A nanobody against a DUF3572 domain: how its side chains meet the target

The surface covered by this nanobody is mostly helical, with an adjoining loop near the end of the chain, and it mixes acidic, polar and hydrophobic side chains. It belongs to a DUF3572 domain-containing protein from Pseudomonadota. Every structure and effect described here comes from computer modelling of the interface, not from measurement.

Target sequence: MRDRDSNEDAEALALRALVWTLVEPDRAMRLLSVTGLEPHDLRARASDPTVLSAALGFLENHEPDLIACAESLGVKPEALVRAHAKLDQGEFEA

Starting nanobody: QVQLQESGGGLVQAGGSLRLSCAVSGITISSFVMYWYRQAPGKQRELVAIILTGGSTVYADSAKGRFTISRDNTKNTVYLQMDNLKPEDTAVYYCNARDVIVKYWGQGTQVTVSS

Residues are numbered sequentially along each chain, without an antibody numbering scheme. Mutations are always in the binder, and target residues are marked as such. Each trial is made on, and compared with, the best design so far, called the template.

Trial 1. What does L52→M do in CDR2? Prediction: it is severely damaging. Leucine rests against target E63, whereas with methionine the nanobody finds no reliable placement. The two are similarly hydrophobic, so the loss may reflect shape, with a flexible straight chain replacing a branched one.

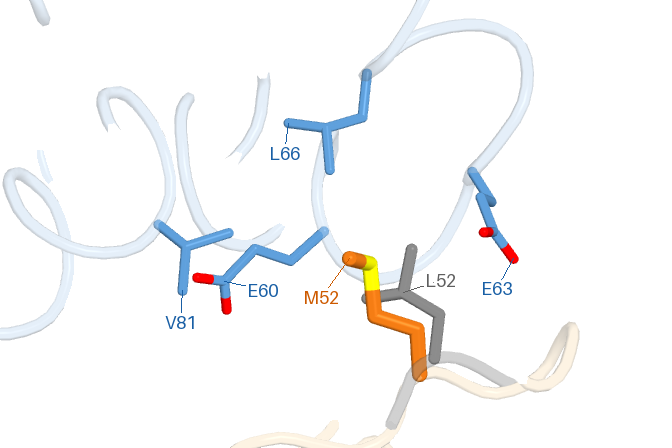
L52→M, with the old side chain in gray, the new one in orange, and target E60, E63, L66 and V81 in blue. Here and below, any dashes link polar atoms that lie close in one sampled model; the discussion ignores those that don't recur across predictions.

Trial 2. How does T53→K fare next door? Prediction: the mutation is highly advantageous. Threonine only grazes target N61, but lysine lies against it and hydrogen-bonds to both its side chain and its backbone. Binder L52 gains contact with target E60 and V81, and binder V58 with target V81, although binder V33, Y35 and Y37 give up some packing. Lysine's reach probably helps, as may its charge beside an acidic patch. K53 enters the template.

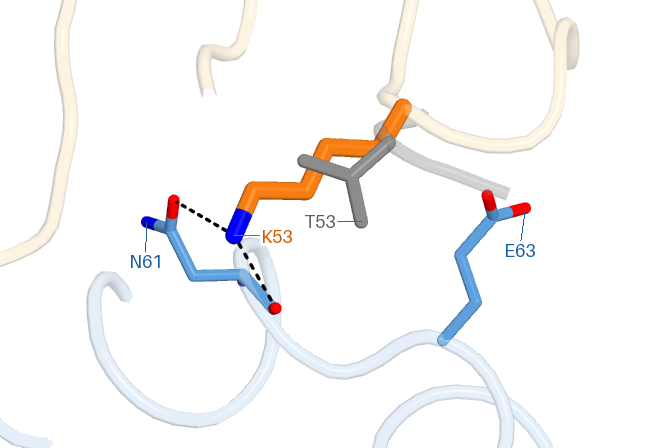
T53→K beside target N61 and E63.

Trial 3. Can a smaller branched residue, L52→V, serve in CDR2? Prediction: the effect is very damaging. Leucine now touches target E60, E63 and V81, and with valine the modelled complex becomes uncertain. Valine may be too short to span these residues.

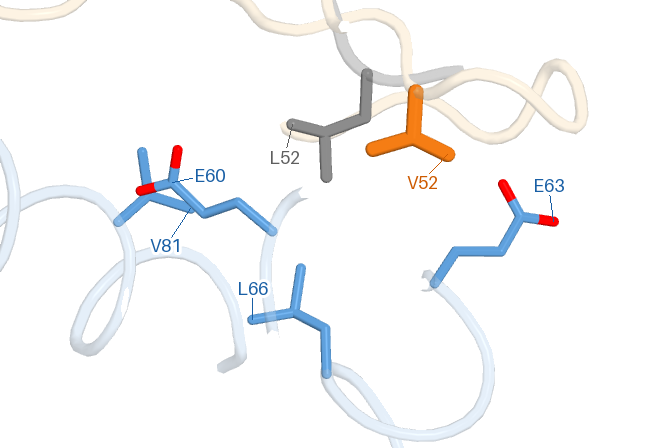
L52→V among target E60, E63, L66 and V81.

Trial 4. What follows from K53→N? Prediction: it is strongly damaging. Lysine's hydrogen bonds and packing with target N61 give way to glancing contact with target N61 and E63. Asparagine can form hydrogen bonds too, but like the original threonine it is short and uncharged, so polarity alone seems insufficient.

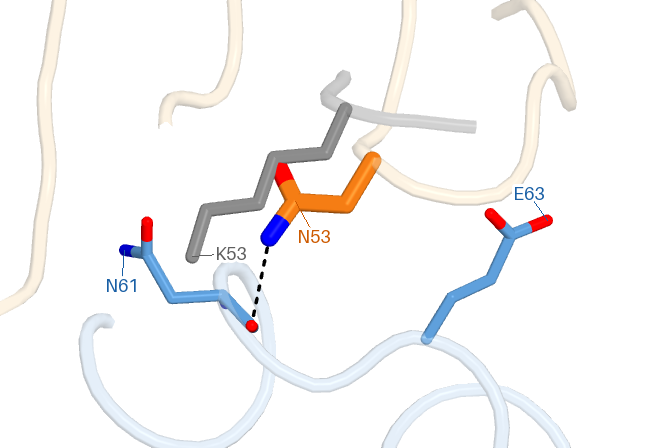
K53→N near target N61 and E63.

Trial 5. What about K53→L together with G54→S? Prediction: this CDR2 pair is damaging. Leucine still leans on target N61 but cannot make lysine's hydrogen bonds. Serine hydrogen-bonds to target E63, as glycine did through its backbone, and binder V58 loses touch with target R82. Losing the lysine is a plausible cause, but the two mutations are not separated.

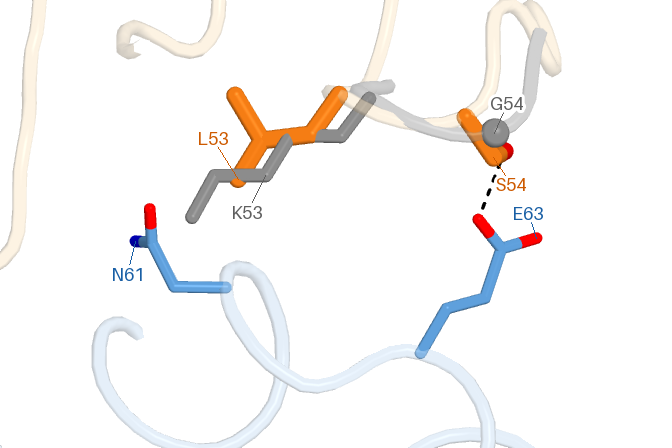
K53→L and G54→S with target N61 and E63.

Trial 6. How do S56→N in CDR2 and K103→N in CDR3 combine? Prediction: together they are heavily damaging. Position 56 keeps its hydrogen bond to target E63, while position 103 trades a salt bridge with target D88 for no lasting contact. That points toward the missing lysine, though the larger residue at 56 could also contribute.

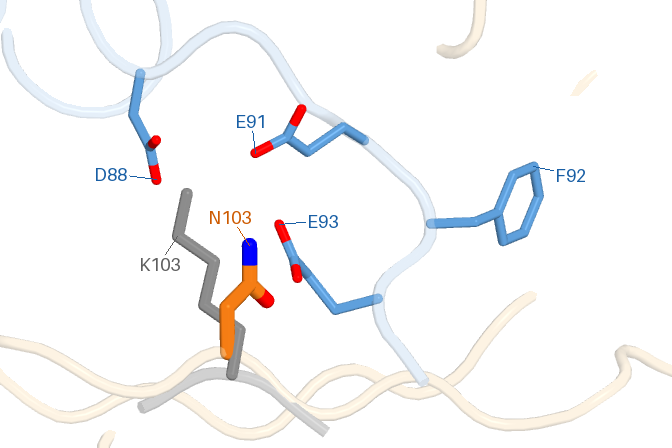
K103→N near target D88, E91, F92 and E93.

Trial 7. What happens with V33→P in CDR1? Prediction: proline is badly damaging. Valine sits against target E60, and the mutant has no convincing docked position. Proline restricts the backbone and removes its amide hydrogen, which may distort this part of the nanobody.

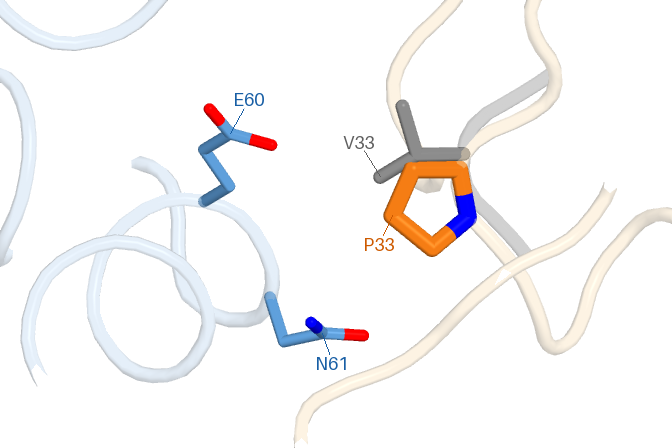
V33→P beside target E60 and N61.

Trial 8. Does R98→K in CDR3 make a difference? Prediction: it is tolerated, with essentially no change. Lysine preserves the salt bridge to target D88 and also packs against it. Binder K53 loses its hydrogen bond to the backbone of target N61, apparently at little cost. The template keeps R98.

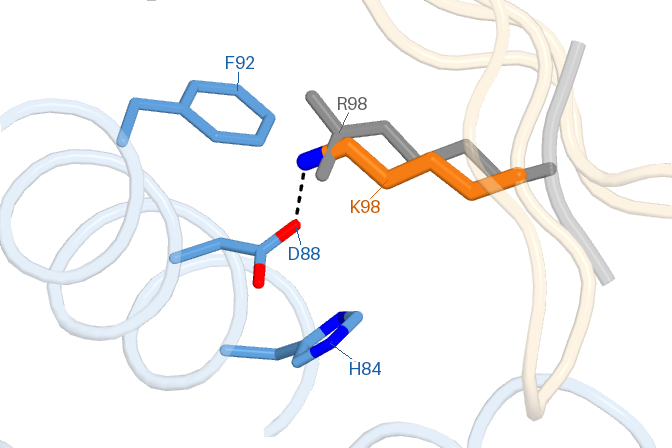
R98→K with target H84, D88 and F92.

Trial 9. Where does D99→Y in CDR3 lead? Prediction: the swap is advantageous. Aspartate scarcely reaches target N61, whereas tyrosine packs against it. Binder V33 also meets target N61, the backbone of binder S31 hydrogen-bonds to it, and binder R98 settles against target D88. In exchange, binder K53 and S56 lose hydrogen bonds to target N61 and E63, and binder L52 leaves target E60. A broad ring plausibly suits this acidic surface better than another negative charge. Y99 is carried forward.

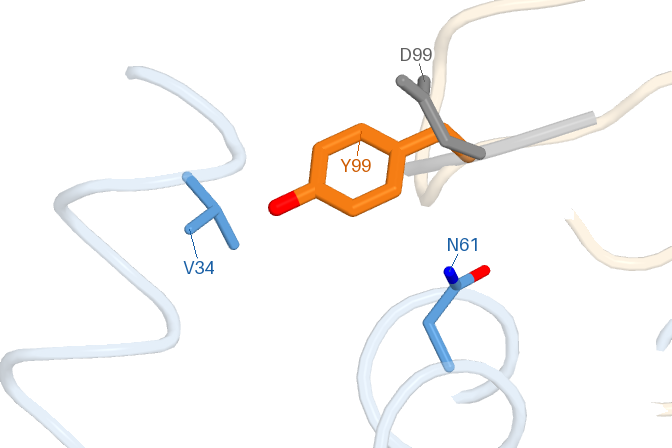
D99→Y near target V34 and N61.

Trial 10. What comes of V58→G in CDR2? Prediction: it is very damaging. Valine nestles against target E78, V81 and R82, and without it no dependable binding arrangement emerges. Glycine removes that hydrophobic contact and may loosen the backbone as well.

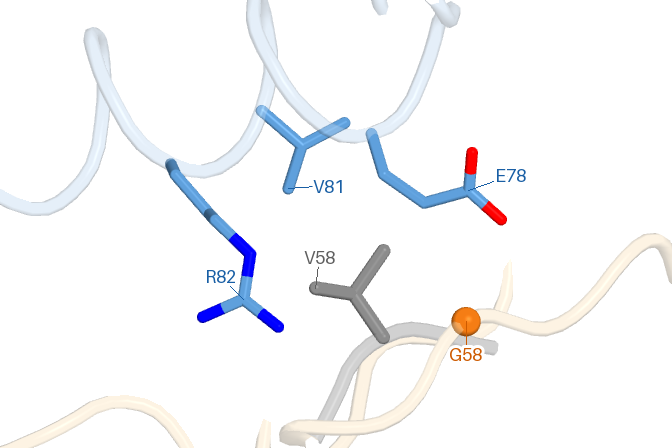
V58→G facing target E78, V81 and R82.

Trial 11. And leucine at two CDR2 positions, I50→L with V58→L? Prediction: the combination is severely damaging. Both still touch target V81, and L58 retains target E78 but not R82. Binder L52 loses target V81, and binder Y35 its hydrogen bond to target H84. New hydrogen bonds, from binder S56 to target E63 and binder R98 to target H84, do not compensate. The fit around target V81 seems sensitive to shape, though neither mutation can be singled out.

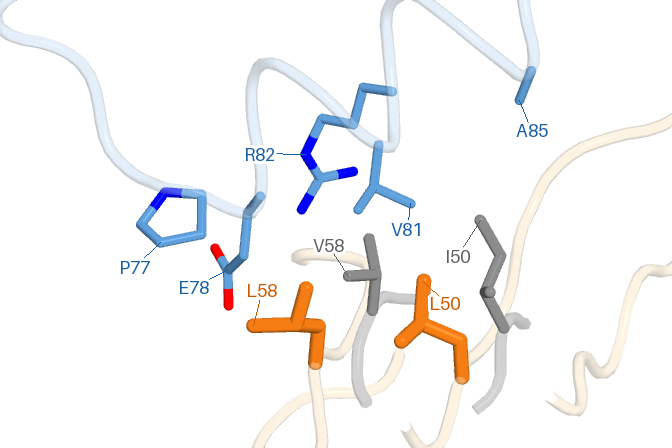
I50→L and V58→L around target E78, V81, R82 and A85.

Trial 12. What is the effect of R98→T, which removes a positive charge? Prediction: threonine is tolerated, leaving the design about level with the template. The salt bridge and packing with target D88 disappear, and threonine merely brushes target N61 and H84. Binder V33 and V100 also lose contacts with target N61. The bridge looks dispensable, perhaps because binder K103 can pair with the same aspartate. R98 stays.

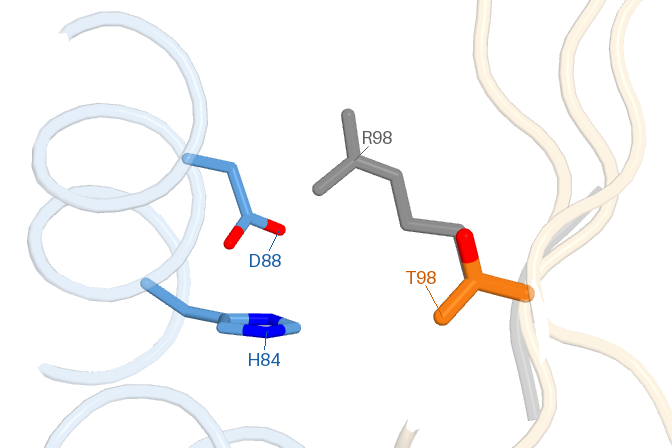
R98→T near target H84 and D88.

Trial 13. How is V100→Q received in CDR3? Prediction: it is strongly damaging. Valine packs against target V34, F58 and N61, and its backbone hydrogen-bonds to that asparagine. Glutamine keeps only target V34, while binder S31 and Y99 lose their hold on target N61. A longer, polar side chain probably fits poorly in this largely hydrophobic spot.

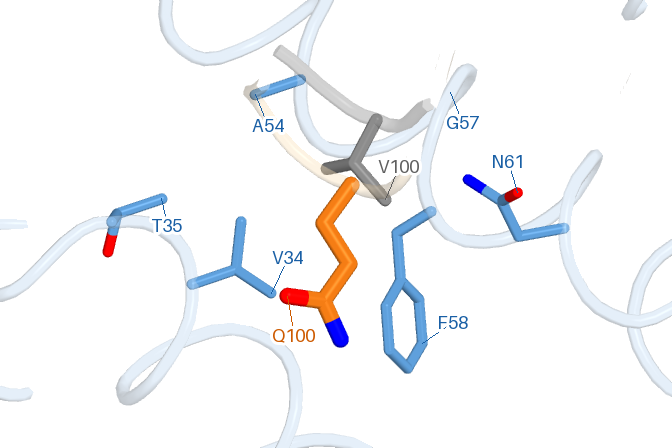
V100→Q among target V34, T35, F58 and N61.

Trial 14. What does an aromatic ring bring in L52→F? Prediction: the change is highly damaging. Leucine lies against target E63 and V81, but phenylalanine leaves the nanobody's placement unresolved. With methionine and valine behaving alike, the site appears to select leucine's particular size and shape.

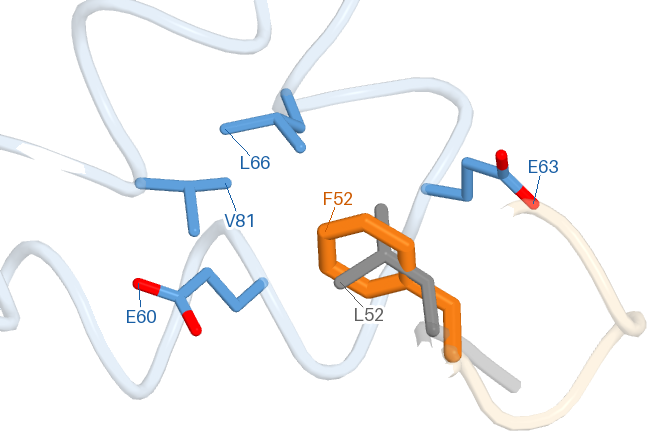
L52→F among target E60, E63, L66 and V81.

Trial 15. How much does Y35→F in CDR1 matter? Prediction: this small chemical change is greatly damaging. Tyrosine hydrogen-bonds to target E60 and H84, while phenylalanine only skims target E60 and A85. Binder V33 also slips from target N61. Since the two side chains differ only by a hydroxyl, that group is likely an anchor.

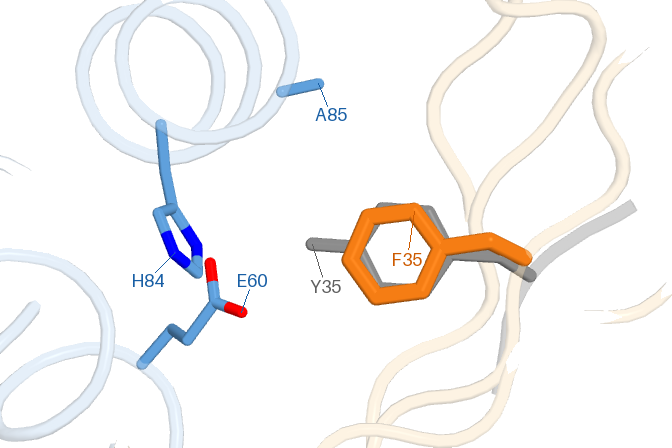
Y35→F with target E60, H84 and A85.

Trial 16. What results from V33→S in CDR1 with G54→S in CDR2? Prediction: the pair is advantageous. S33 replaces valine's packing on target E60 and N61 with a hydrogen bond to target E60, and S54 takes over glycine's bonding to target E63. Binder Y35 and Y37 close onto target A85, with Y37 hydrogen-bonding to its backbone, while binder R98 loses its salt bridge to target D88. Small hydroxyls plausibly suit these carboxylates, but neither serine earns the credit alone. Both join the template.

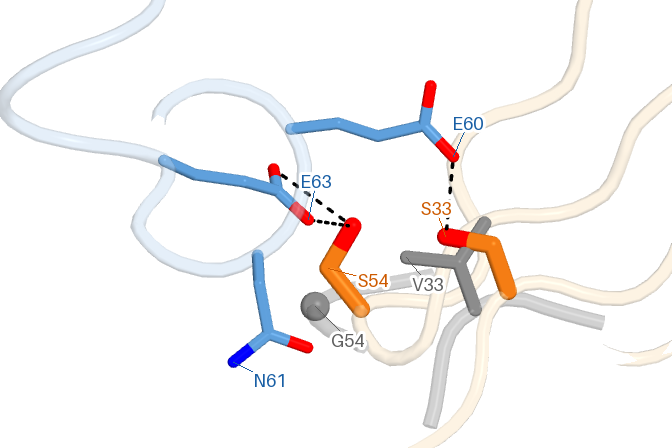
V33→S and G54→S beside target E60, N61 and E63.

Trial 17. What about S33→H alongside V58→N? Prediction: jointly they are very damaging. Serine's hydrogen bond to target E60 and valine's packing on target E78, V81 and R82 give way to a complex too uncertain to read. Histidine may crowd the first site, or asparagine may be too polar for the second.

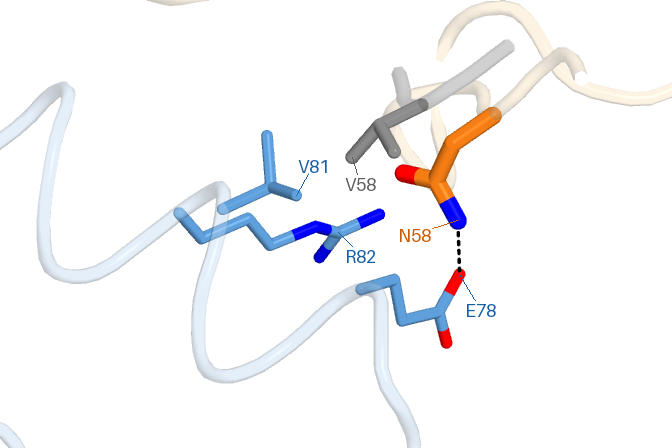
V58→N facing target E78, V81 and R82.

Trial 18. Can a short polar residue, Y35→N, stand in for tyrosine? Prediction: it is severely damaging. Hydrogen bonds to target E60 and H84 and packing on target E60 and A85 vanish, leaving no stable contact. Binder R98 trades its hydrogen bonds to the target backbone for salt bridges with target E60 and D88, without rescuing the design. Together with the phenylalanine result, this suggests that the hydroxyl needs the ring to carry it into place.

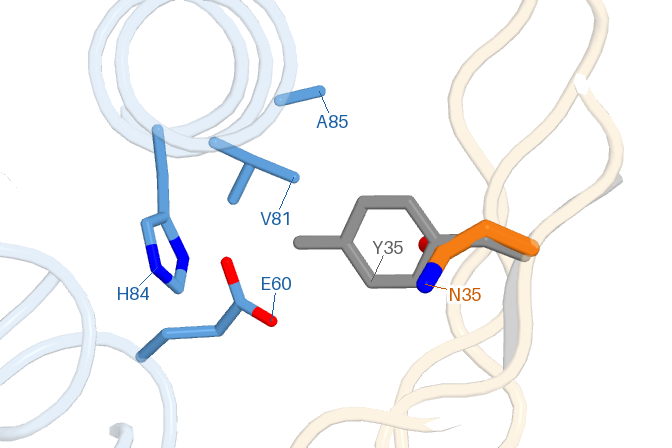
Y35→N with target E60, V81, H84 and A85.

Trial 19. How does V58→L fare with I101→E in CDR3? Prediction: the two are heavily damaging. Leucine again keeps target E78 and V81 but misses R82. Isoleucine touches target T35 and A54, whereas glutamate retains only A54. Binder Y35 and Y37 also lose hydrogen bonds to target H84 and A85, respectively. Extra bulk at 58 or charge at 101 could be responsible.

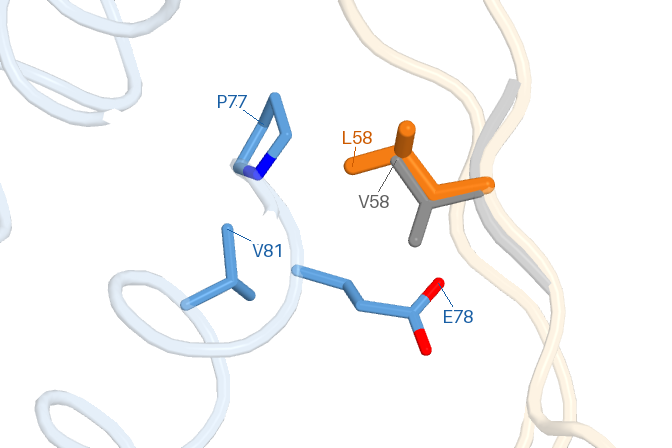
V58→L near target P77, E78 and V81, with the old binder laid onto the new pose.

The best design overall is the template from trial 16, carrying V33→S, T53→K, G54→S and D99→Y. It is predicted to be highly advantageous relative to the start, and its interface is modelled with confidence.

Final nanobody: QVQLQESGGGLVQAGGSLRLSCAVSGITISSFSMYWYRQAPGKQRELVAIILKSGSTVYADSAKGRFTISRDNTKNTVYLQMDNLKPEDTAVYYCNARYVIVKYWGQGTQVTVSS

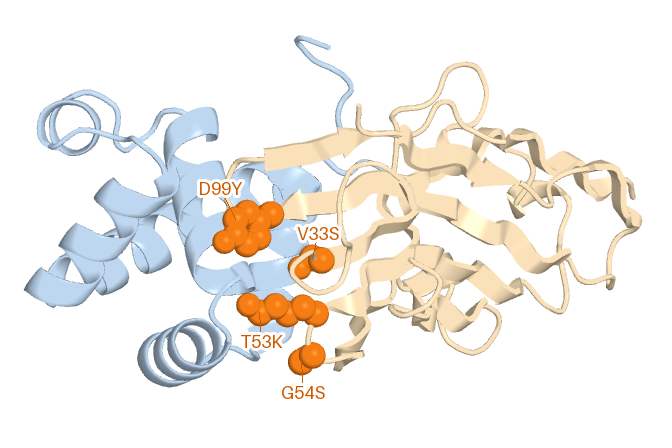
The whole final complex, with the target in pale blue, the binder in pale orange, and side chains that differ from the start as orange spheres.

What does this target want from a binder? Around target E60, N61 and E63, the predictions favor a long, positive lysine at binder position 53, tyrosine at 99 and, as a pair, serines at 33 and 54. Tyrosine at 35 links target E60 to H84. Near target V81, they favor closely fitted hydrophobic residues, leucine at 52 and valine at 58, alongside isoleucine at 50. Valine at 100 and isoleucine at 101 cover the patch around target V34, T35 and A54. Binder K103 pairs with target D88, and framework residues Y37, Q39, R45 and W105 line the adjoining loop. The evidence for 50, 101 and 103 comes only from paired mutations, and those framework residues are untested.

Position 98 is permissive, accepting lysine or threonine. The predictions argue against proline at 33, replacing Y35 or L52 even with similar residues, short uncharged side chains at 53, glycine at 58 and glutamine at 100.